Substitutions in a minibinder against D-aminoacyl-tRNA deacylase

The target was D-aminoacyl-tRNA deacylase from candidate phyla bacteria, possibly a single domain of it: MLAVVQRVNSARCFVNGKLTGSITRGIVTFIAVGKNDEVKDAQWMVKKIVNLRLFNDDNYKMNLSLLQIGGEILLIPQFTLYGDCRKGYRPSFSQAAPSEVARVMFSKIVDLLKEYPVKVATGVFGARMQIEVENEGPVTLIISSDDKFGRI

The starting design was a minibinder of 89 residues: SKAELRREIDRLANEVIDTQERLMRVLRERGKEGELPEANRELDELYEEQNEVAGKNPEEYTEEEQRRIIAILEKIIAKLRELIARAEQ

The two are predicted to dock like this:
């Protein structure tokens, strides 16, 4: 499982000009389900994301988590994070899960996030989305459960 | 109906997840984790076949597309079960 996490002042998702999800201060998480992902990958990733110390404390040090600031999360399905660009100019996505498996796993990730006291907004799986992000910092992190479980 | 076919797709997608978890467990228990790359390669054609039909907003599938997705997910489950049986030998 791959995630790209951005610290934001605000973010929004649109499908066909219609707002589908909106947050204020928090994080945007782009997430890709890998073909070897298990439910434990989703569990590990969700726990990691909500507890990462990305937000400044009173001494301006990144010591506070999304949970500690009572922040919001916009979760965006993004299988293209598995884009392999090493061969030619056409990316390959062979490490991403099949789309219907990825969709079900995405729903499990959303359900896991909702077990925490955080506002959860989402994109729409399989839709063409417009994403507006006000990255603050900037702060952008790449997180892999494949590294954690030794698949790469 | 489209609603019934969508529930079947969700059920089969969950079964793929569960069956893949079983394959991973069997490979670990038998000390065969090194076989995972080849097992994934045997699945790649089925994954490509599914992605040719699927990968759009689920609300946009026709019933014919839903039945094609079901058939492909059943083939993936059958292949995963074959791989599990082979790993248990």
């Amino acid at each position: 499982m791959l995630a790209v996490v951005q610290r934001v002042n605000s973010a929004r998702c649109f499908v066909n000009g219609k707002l589908t999800g909106s947050i204020t201060r928090g994080i945007v998480t782009f997430i890709a389900v890998g073909k070897n992902d298990e439910v434990k990958d989703a569990q590990w990733m969700v726990k990691k994301i909500v507890n990462l110390r990305l937000f400044n404390d009173d001494n301006y040090k990144m010591n506070l988590s999304l949970l500690q600031i009572g922040g919001e999360i916009l979760l965006i399905p993004q299988f293209t994070l598995y884009g392999d660009c090493r061969k030619g100019y056409r990316p390959s996505f062979s490490q991403a899960a099949p789309s219907e498996v990825a969709r079900v796993m995405f729903s499990k990730i959303v359900d896991l996030l909702k077990e925490y006291p955080v506002k959860v907004a989402t994109g729409v799986f399989g839709a063409r989305m417009q994403i507006e992000v006000e990255n603050e910092g900037p702060v952008t992190l790449i997180i892999s459960s494949d590294d954690k479980f030794g698949r790469i | 109906s489209k609603a019934e076919l969508r529930r079947e797709i969700d059920r089969l997608a969950n079964e793929v997840i569960d069956t893949q978890e079983r394959l991973m467990r069997v490979l670990r228990e038998r000390g065969k984790e090194g076989e995972l790359p080849e097992a994934n390669r045997e699945l790649d054609e089925l994954y490509e076949e599914q992605n040719e039909v699927a990968g759009k907003n689920p609300e946009e599938y026709t019933e014919e597309e839903q039945r094609r997705i079901i058939a492909i997910l059943e083939k993936i489950i059958a292949k995963l079960r074959e791989l599990i049986a082979r790993a248990e030998q």

The site had two main parts. One ran from target Pro98 into a helix bearing Ser99, Glu100, Arg103, Lys108 and the nonpolar Val101, Val104 and Met105. The other was a polar loop with Lys35, Asn36 and Glu38. The binder met them with its first two helices and the loop that follows.

All structures and outcomes here came from computation, and none was measured in an experiment. Each step altered the best design so far, called the reference, and was compared with it.

Step 1. E33A, in the binder's second helix, left predicted binding essentially unchanged. Neither the glutamate nor the alanine made a lasting contact with the target, so the interface probably had little to lose or gain. The starting design remained the reference.

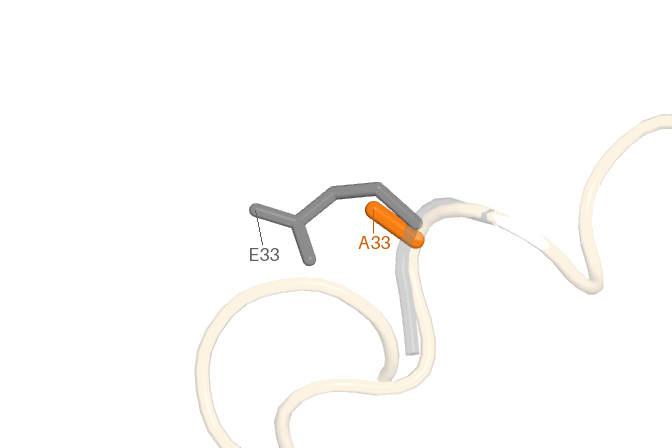
E33A is shown with the old side chain in gray and the new in orange; target residues, blue in the close-ups, are too distant to appear here. In every panel, a dashed line is a polar contact in that particular model; the description keeps to bonds found in a majority of the models.

Step 2. V16M, in the first helix, was strongly disfavored by the calculation and was dropped. Valine had rested against target Val101. Methionine reached Pro98 as well, but binder Gln50 lost its contact with that proline and its hydrogen bonds to target Ser99. The longer side chain may have crowded out a useful neighbor.

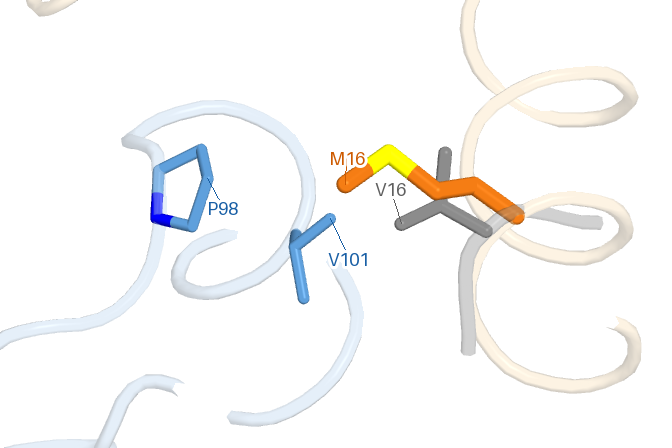
V16M is shown with target Pro98 and Val101.

Step 3. With I17F, in the first helix, predicted affinity decreased sharply. Isoleucine had covered target Val101, Val104 and Met105, and phenylalanine touched these plus Val39 and Lys108. Wider contact need not mean a better fit, and the rigid ring probably suited this nonpolar patch less well than a branched aliphatic chain. Isoleucine stayed.

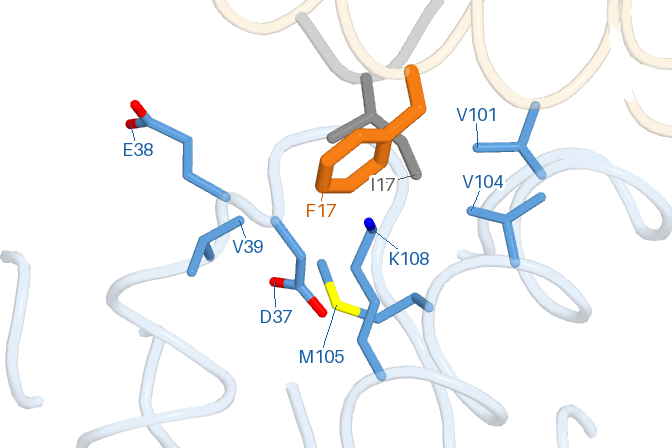
I17F is shown among target residues including Val39, Val101, Val104, Met105 and Lys108.

Step 4. D10L, also in the first helix, was predicted to be damaging. Aspartate had formed a salt bridge with target Arg103, whereas leucine only grazed Val104. Such a marginal nonpolar contact apparently could not replace the charge pair, and the substitution was discarded.

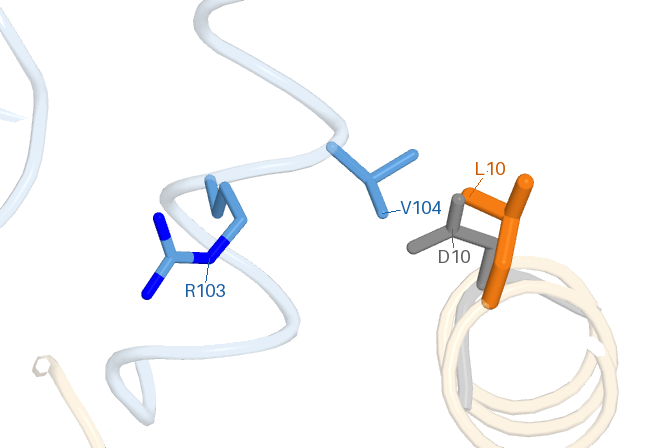
D10L is shown with target Arg103 and Val104.

Step 5. M24Q, farther along the first helix, was favored by the calculation. Methionine had simply leaned on target Glu38. Glutamine lay against target Asn36 and hydrogen-bonded to its backbone, to Glu38 and to Arg151, while binder Gln20 gained a bond to Asn36. An amide, able both to donate and to accept hydrogen bonds, seemed better matched to this polar surface. The variant became the reference.

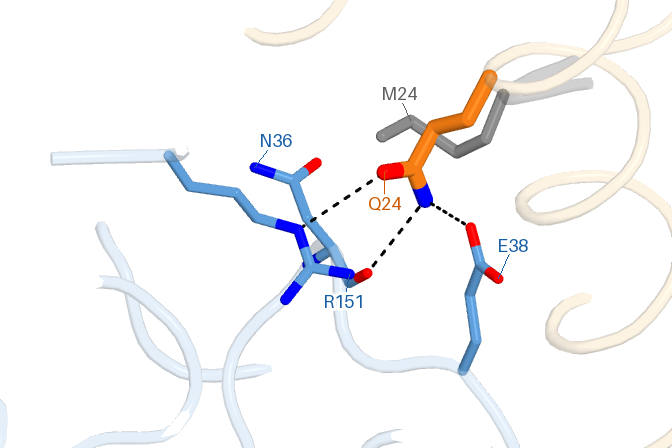
M24Q is shown with target Asn36, Glu38 and Arg151.

Step 6. A13F in the first helix and N40Q in the second were together computed to be highly unfavorable. Binder Ala13 had sat against target Val104, while binder Asn40 had touched Lys35 and hydrogen-bonded to Asn36. The variant could not be placed reliably on the target. A ring may not have fitted where a methyl group had been, but this step could not separate the substitutions, and neither was kept.

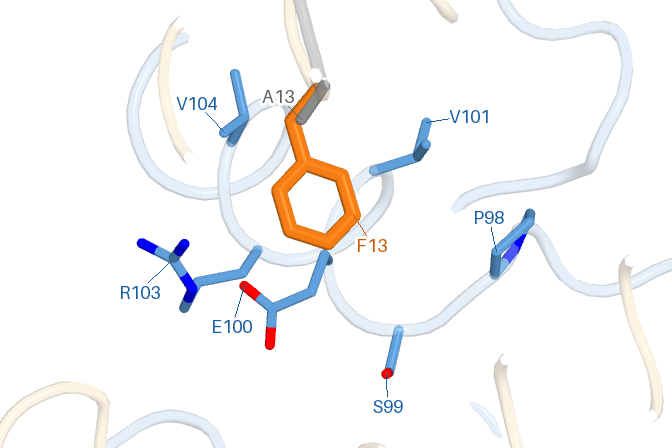
A13F is overlaid on the earlier pose, near target residues including Glu100, Val101 and Val104.

Step 7. After I9W, in the first helix, predicted binding was greatly reduced. Isoleucine had lain against target Glu100. No dependable arrangement of the complex emerged with tryptophan, so excess bulk was a plausible cause but could not be checked against new contacts. The reference stood.

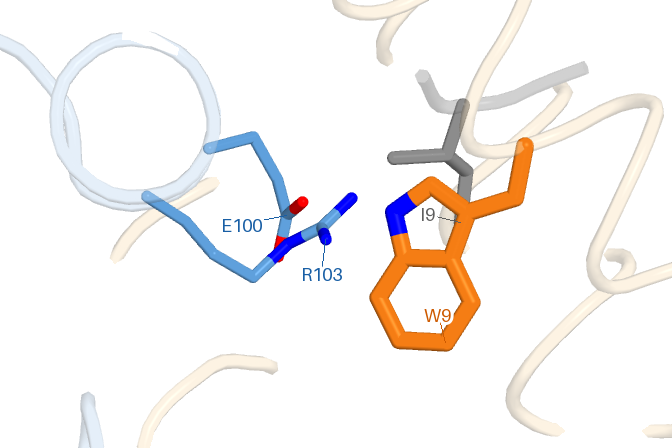
I9W is shown with target Glu100 and Arg103.

Step 8. The pairing of E21D in the first helix with Y47R in the second was disfavored by the calculation. The shorter aspartate stayed near the like-charged target Glu38 but lacked glutamate's hydrogen bond to the Val39 backbone. Arginine kept tyrosine's contacts with target Lys35 and Pro98, while bringing positive charge near that lysine. Hydrogen bonds from binder Gln20 to Asn36 and binder Gln50 to Ser99 also disappeared. Either substitution could have contributed, and both were dropped.

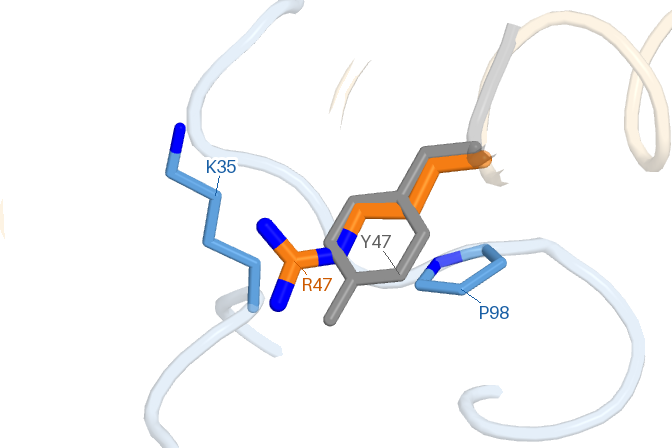
Y47R is shown with target Lys35 and Pro98.

Step 9. Y47R alone was predicted to be tolerated, with no clear gain, and the reference kept tyrosine. Arginine again lay along target Lys35 and Pro98, its aliphatic stem perhaps standing in for the ring, and binder Gln20 again lost its bond to Asn36. The previous setback therefore probably came from E21D, by itself or through the combination.

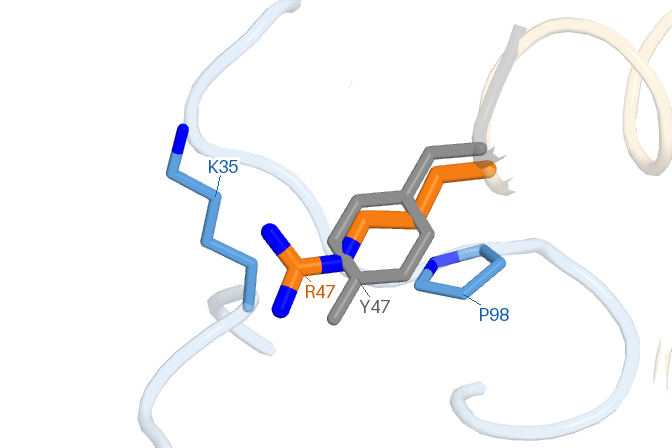
Y47R, as a single substitution, is shown beside target Lys35 and Pro98.

Step 10. With R6M, early in the first helix, predicted affinity increased. Arginine had no stable target contact in the reference, and methionine only brushed target Glu100 and Arg103. Binder Glu21 even lost its bond to the target's Val39 backbone, suggesting that this bond was dispensable. The contacts did not readily explain the gain. The new reference carried R6M and M24Q.

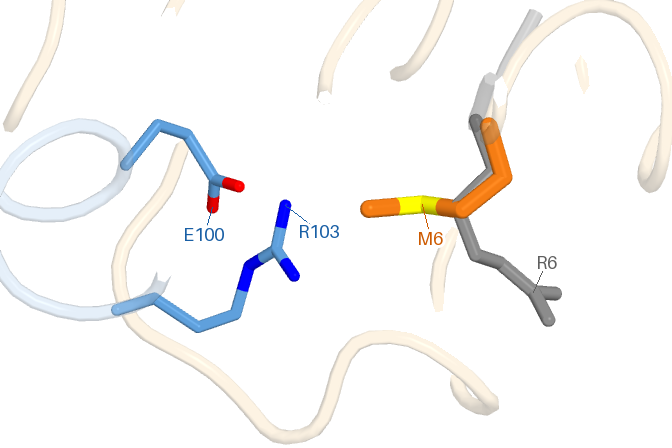
R6M is shown with target Glu100 and Arg103.

Step 11. Q24V was computed to be unfavorable. Glutamine had reached from the first helix to hydrogen-bond with target Glu38 and the Asn36 backbone. Valine, short and nonpolar, made only glancing contact with Glu38. This supported the idea that the position needed reach and hydrogen bonding, and glutamine was retained.

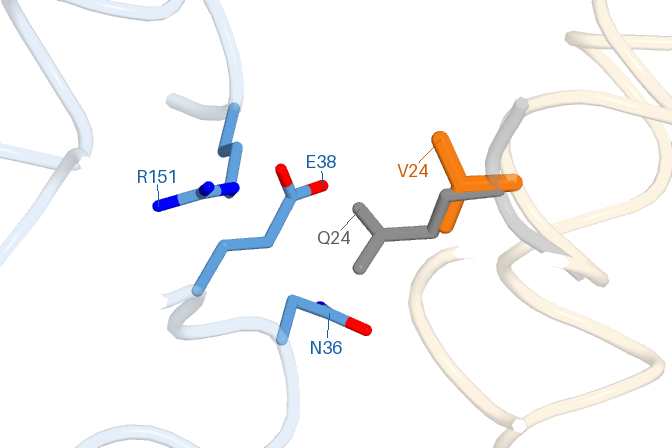
Q24V is shown with target Asn36, Glu38 and Arg151.

Step 12. Q20M in the first helix, combined with N57P in the loop after the second, was predicted to be advantageous. Methionine gave up glutamine's hydrogen bond to target Asn36 and only skimmed Lys35 and Asn36. Binder Asn57 had been in faint contact with target Val124, Phe125 and Gly126, whereas proline settled against Gly126 and Ala127. Proline may also have stiffened the loop, but neither substitution was tested alone. Both entered the reference.

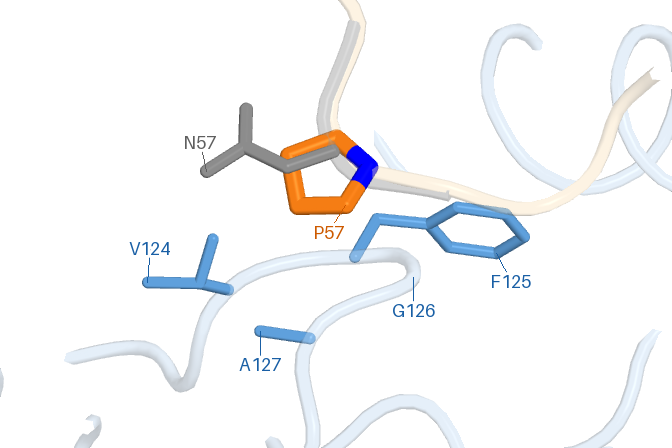
N57P is shown with target Val124, Phe125, Gly126 and Ala127.

Step 13. A13F, this time alone, was strongly disfavored by the calculation and was set aside. Alanine had fitted against target Val104, and with phenylalanine there was again no reliable placement of the binder. The ring was probably too large for the gap between the helices, which could also account for step 6 without implicating N40Q.

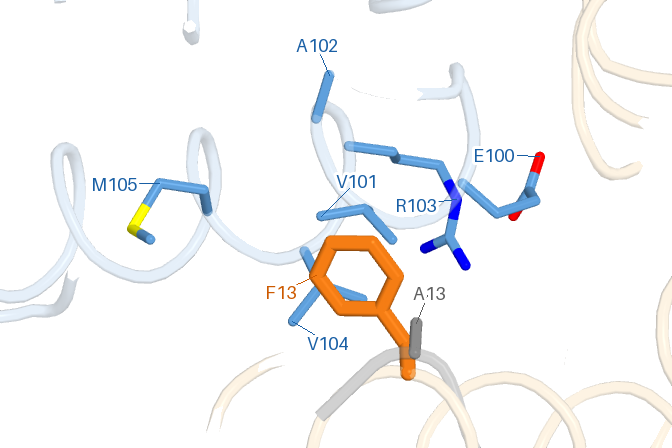
A13F is overlaid on the earlier pose, beside target Glu100 through Met105.

Step 14. M6K left predicted binding about the same, and methionine stayed. Its light contacts with target Glu100 and Arg103 vanished, and lysine found no regular partner. Since a positive charge returned at little cost, neither charge removal nor methionine's contacts seemed sufficient to explain step 10.

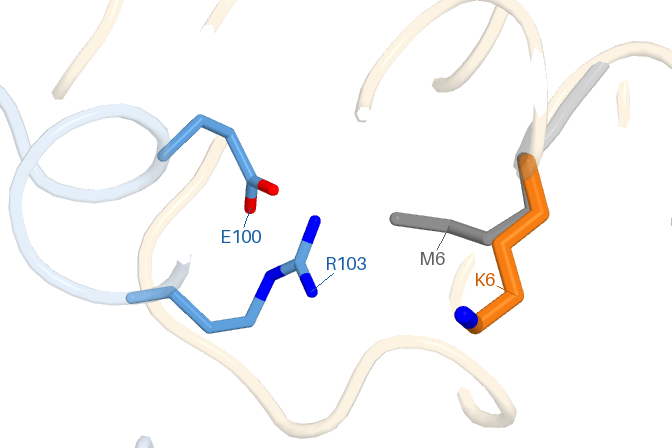
M6K is shown with target Glu100 and Arg103.

Step 15. A54M, in the binder's loop, was predicted to be severely damaging. Alanine had nestled against target Glu100. Methionine lay on Ser99 instead, and the backbone of binder Gly55 lost its hydrogen bond to that serine. The larger side chain probably disturbed the loop's close approach, and it was not adopted.

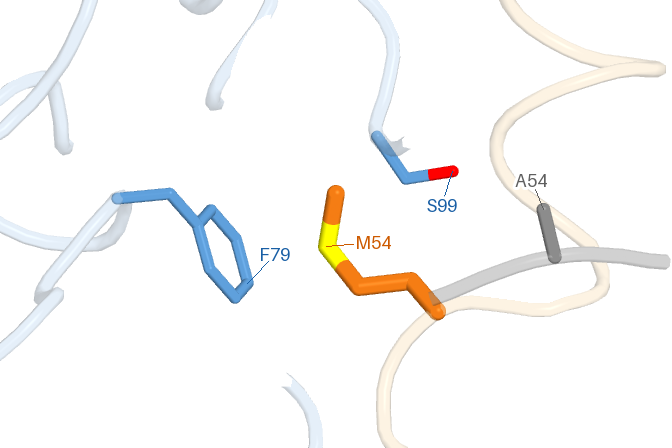
A54M is shown with target Phe79 and Ser99, with the old binder overlaid on the new pose.

Step 16. For I17D, predicted affinity decreased steeply. Isoleucine had contacted target Val101, Val104 and Met105, but the aspartate variant had no well-defined position on the target. Burying a carboxylate against nonpolar side chains costs it its water without supplying a partner, a likely reason for the result. The reference was unchanged.

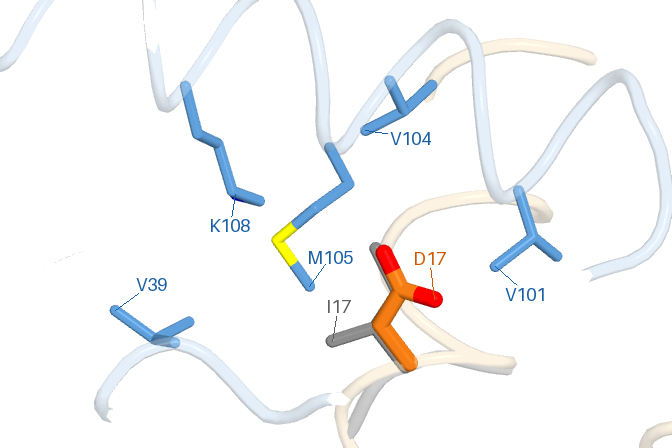
I17D is overlaid on the earlier pose, with target Val39, Val101, Val104, Met105 and Lys108.

Step 17. When I17F was repeated on the current reference, predicted binding was reduced, though less severely than in step 3. The ring kept contact with target Met105 but exchanged Val101 and Val104 for Glu38, Val39 and Lys108. Taken together, the variants at this position suggested that both shape and nonpolar character mattered. Isoleucine was kept.

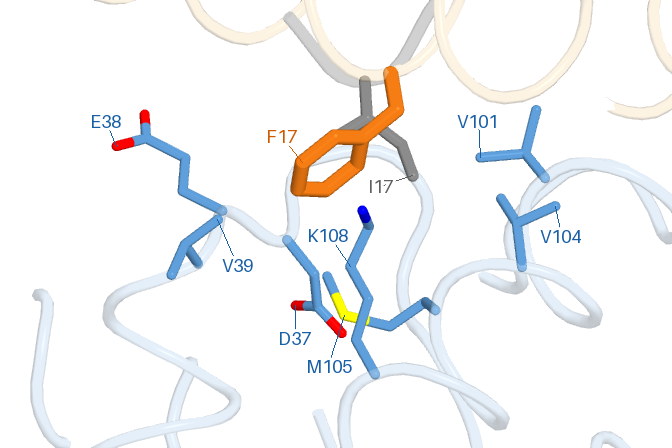
I17F is shown among target residues including Glu38, Val39, Val101, Val104, Met105 and Lys108.

Step 18. Q24K in the first helix and N51Y in the second were jointly computed to be very unfavorable. Lysine kept the bond to the target's Asn36 backbone and formed a salt bridge with Glu38, but approached the positive Arg151. Tyrosine replaced asparagine's hydrogen bonds to target Ser99 with simple packing and a bond to the Ala97 backbone. Binder Gln50 also lost its bond to Ser99 and its contact with Glu100. Repulsion, the disrupted Ser99 network or both may have been responsible, and neither substitution was kept.

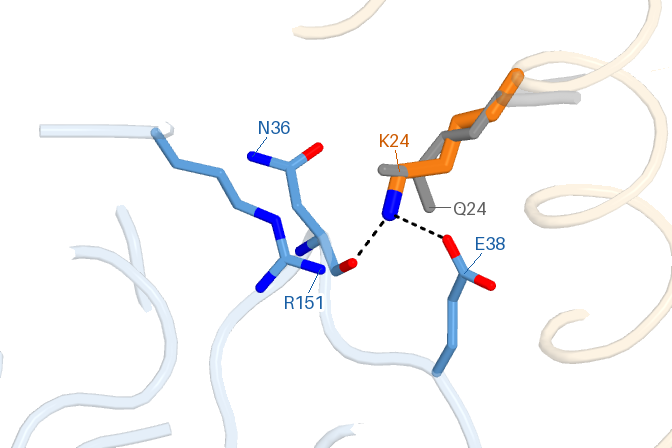
Q24K is shown with target Asn36, Glu38 and Arg151.

The best design overall came from step 12 and carried R6M, Q20M, M24Q and N57P. The calculation strongly favored it over the start, and its interface was predicted with confidence.

Its sequence was: SKAELMREIDRLANEVIDTMERLQRVLRERGKEGELPEANRELDELYEEQNEVAGKPPEEYTEEEQRRIIAILEKIIAKLRELIARAEQ

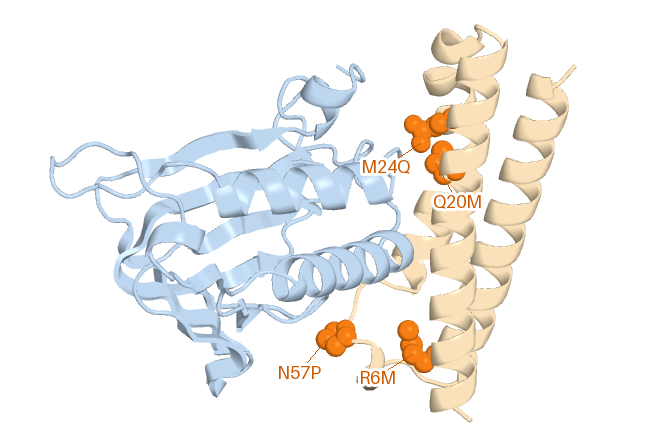
The whole final complex is shown with the target in pale blue, the binder in pale orange and the side chains that differ from the start as orange spheres.

What, then, did this target want from a binder? Against the target helix, the predictions favored closely fitting aliphatic side chains: binder Ile9 on Glu100, Ala13 on Val104, Val16 on Val101, and Ile17 across Val101, Val104 and Met105. In the binder's loop they favored the small Ala54. Every enlargement tried at these positions was disfavored, as was a negative charge at position 17.

Around that core, the predictions favored matched polar groups: binder Asp10 opposite target Arg103, and binder Gln24 bonding to target Asn36 and Glu38. Binder Gln50, Asn51 and Gly55 hydrogen-bonded to target Ser99, and variants that lost any of those bonds had reduced predicted binding. Binder Met20 and Pro57 were favored as a pair, and glutamate looked safer than aspartate at position 21. There was more freedom at positions 33 and 47, and at position 6, where methionine or lysine served about equally. By these predictions, the things to avoid were extra bulk in the core, charge against the nonpolar patch, and nonpolar replacements for binder Asp10 or Gln24.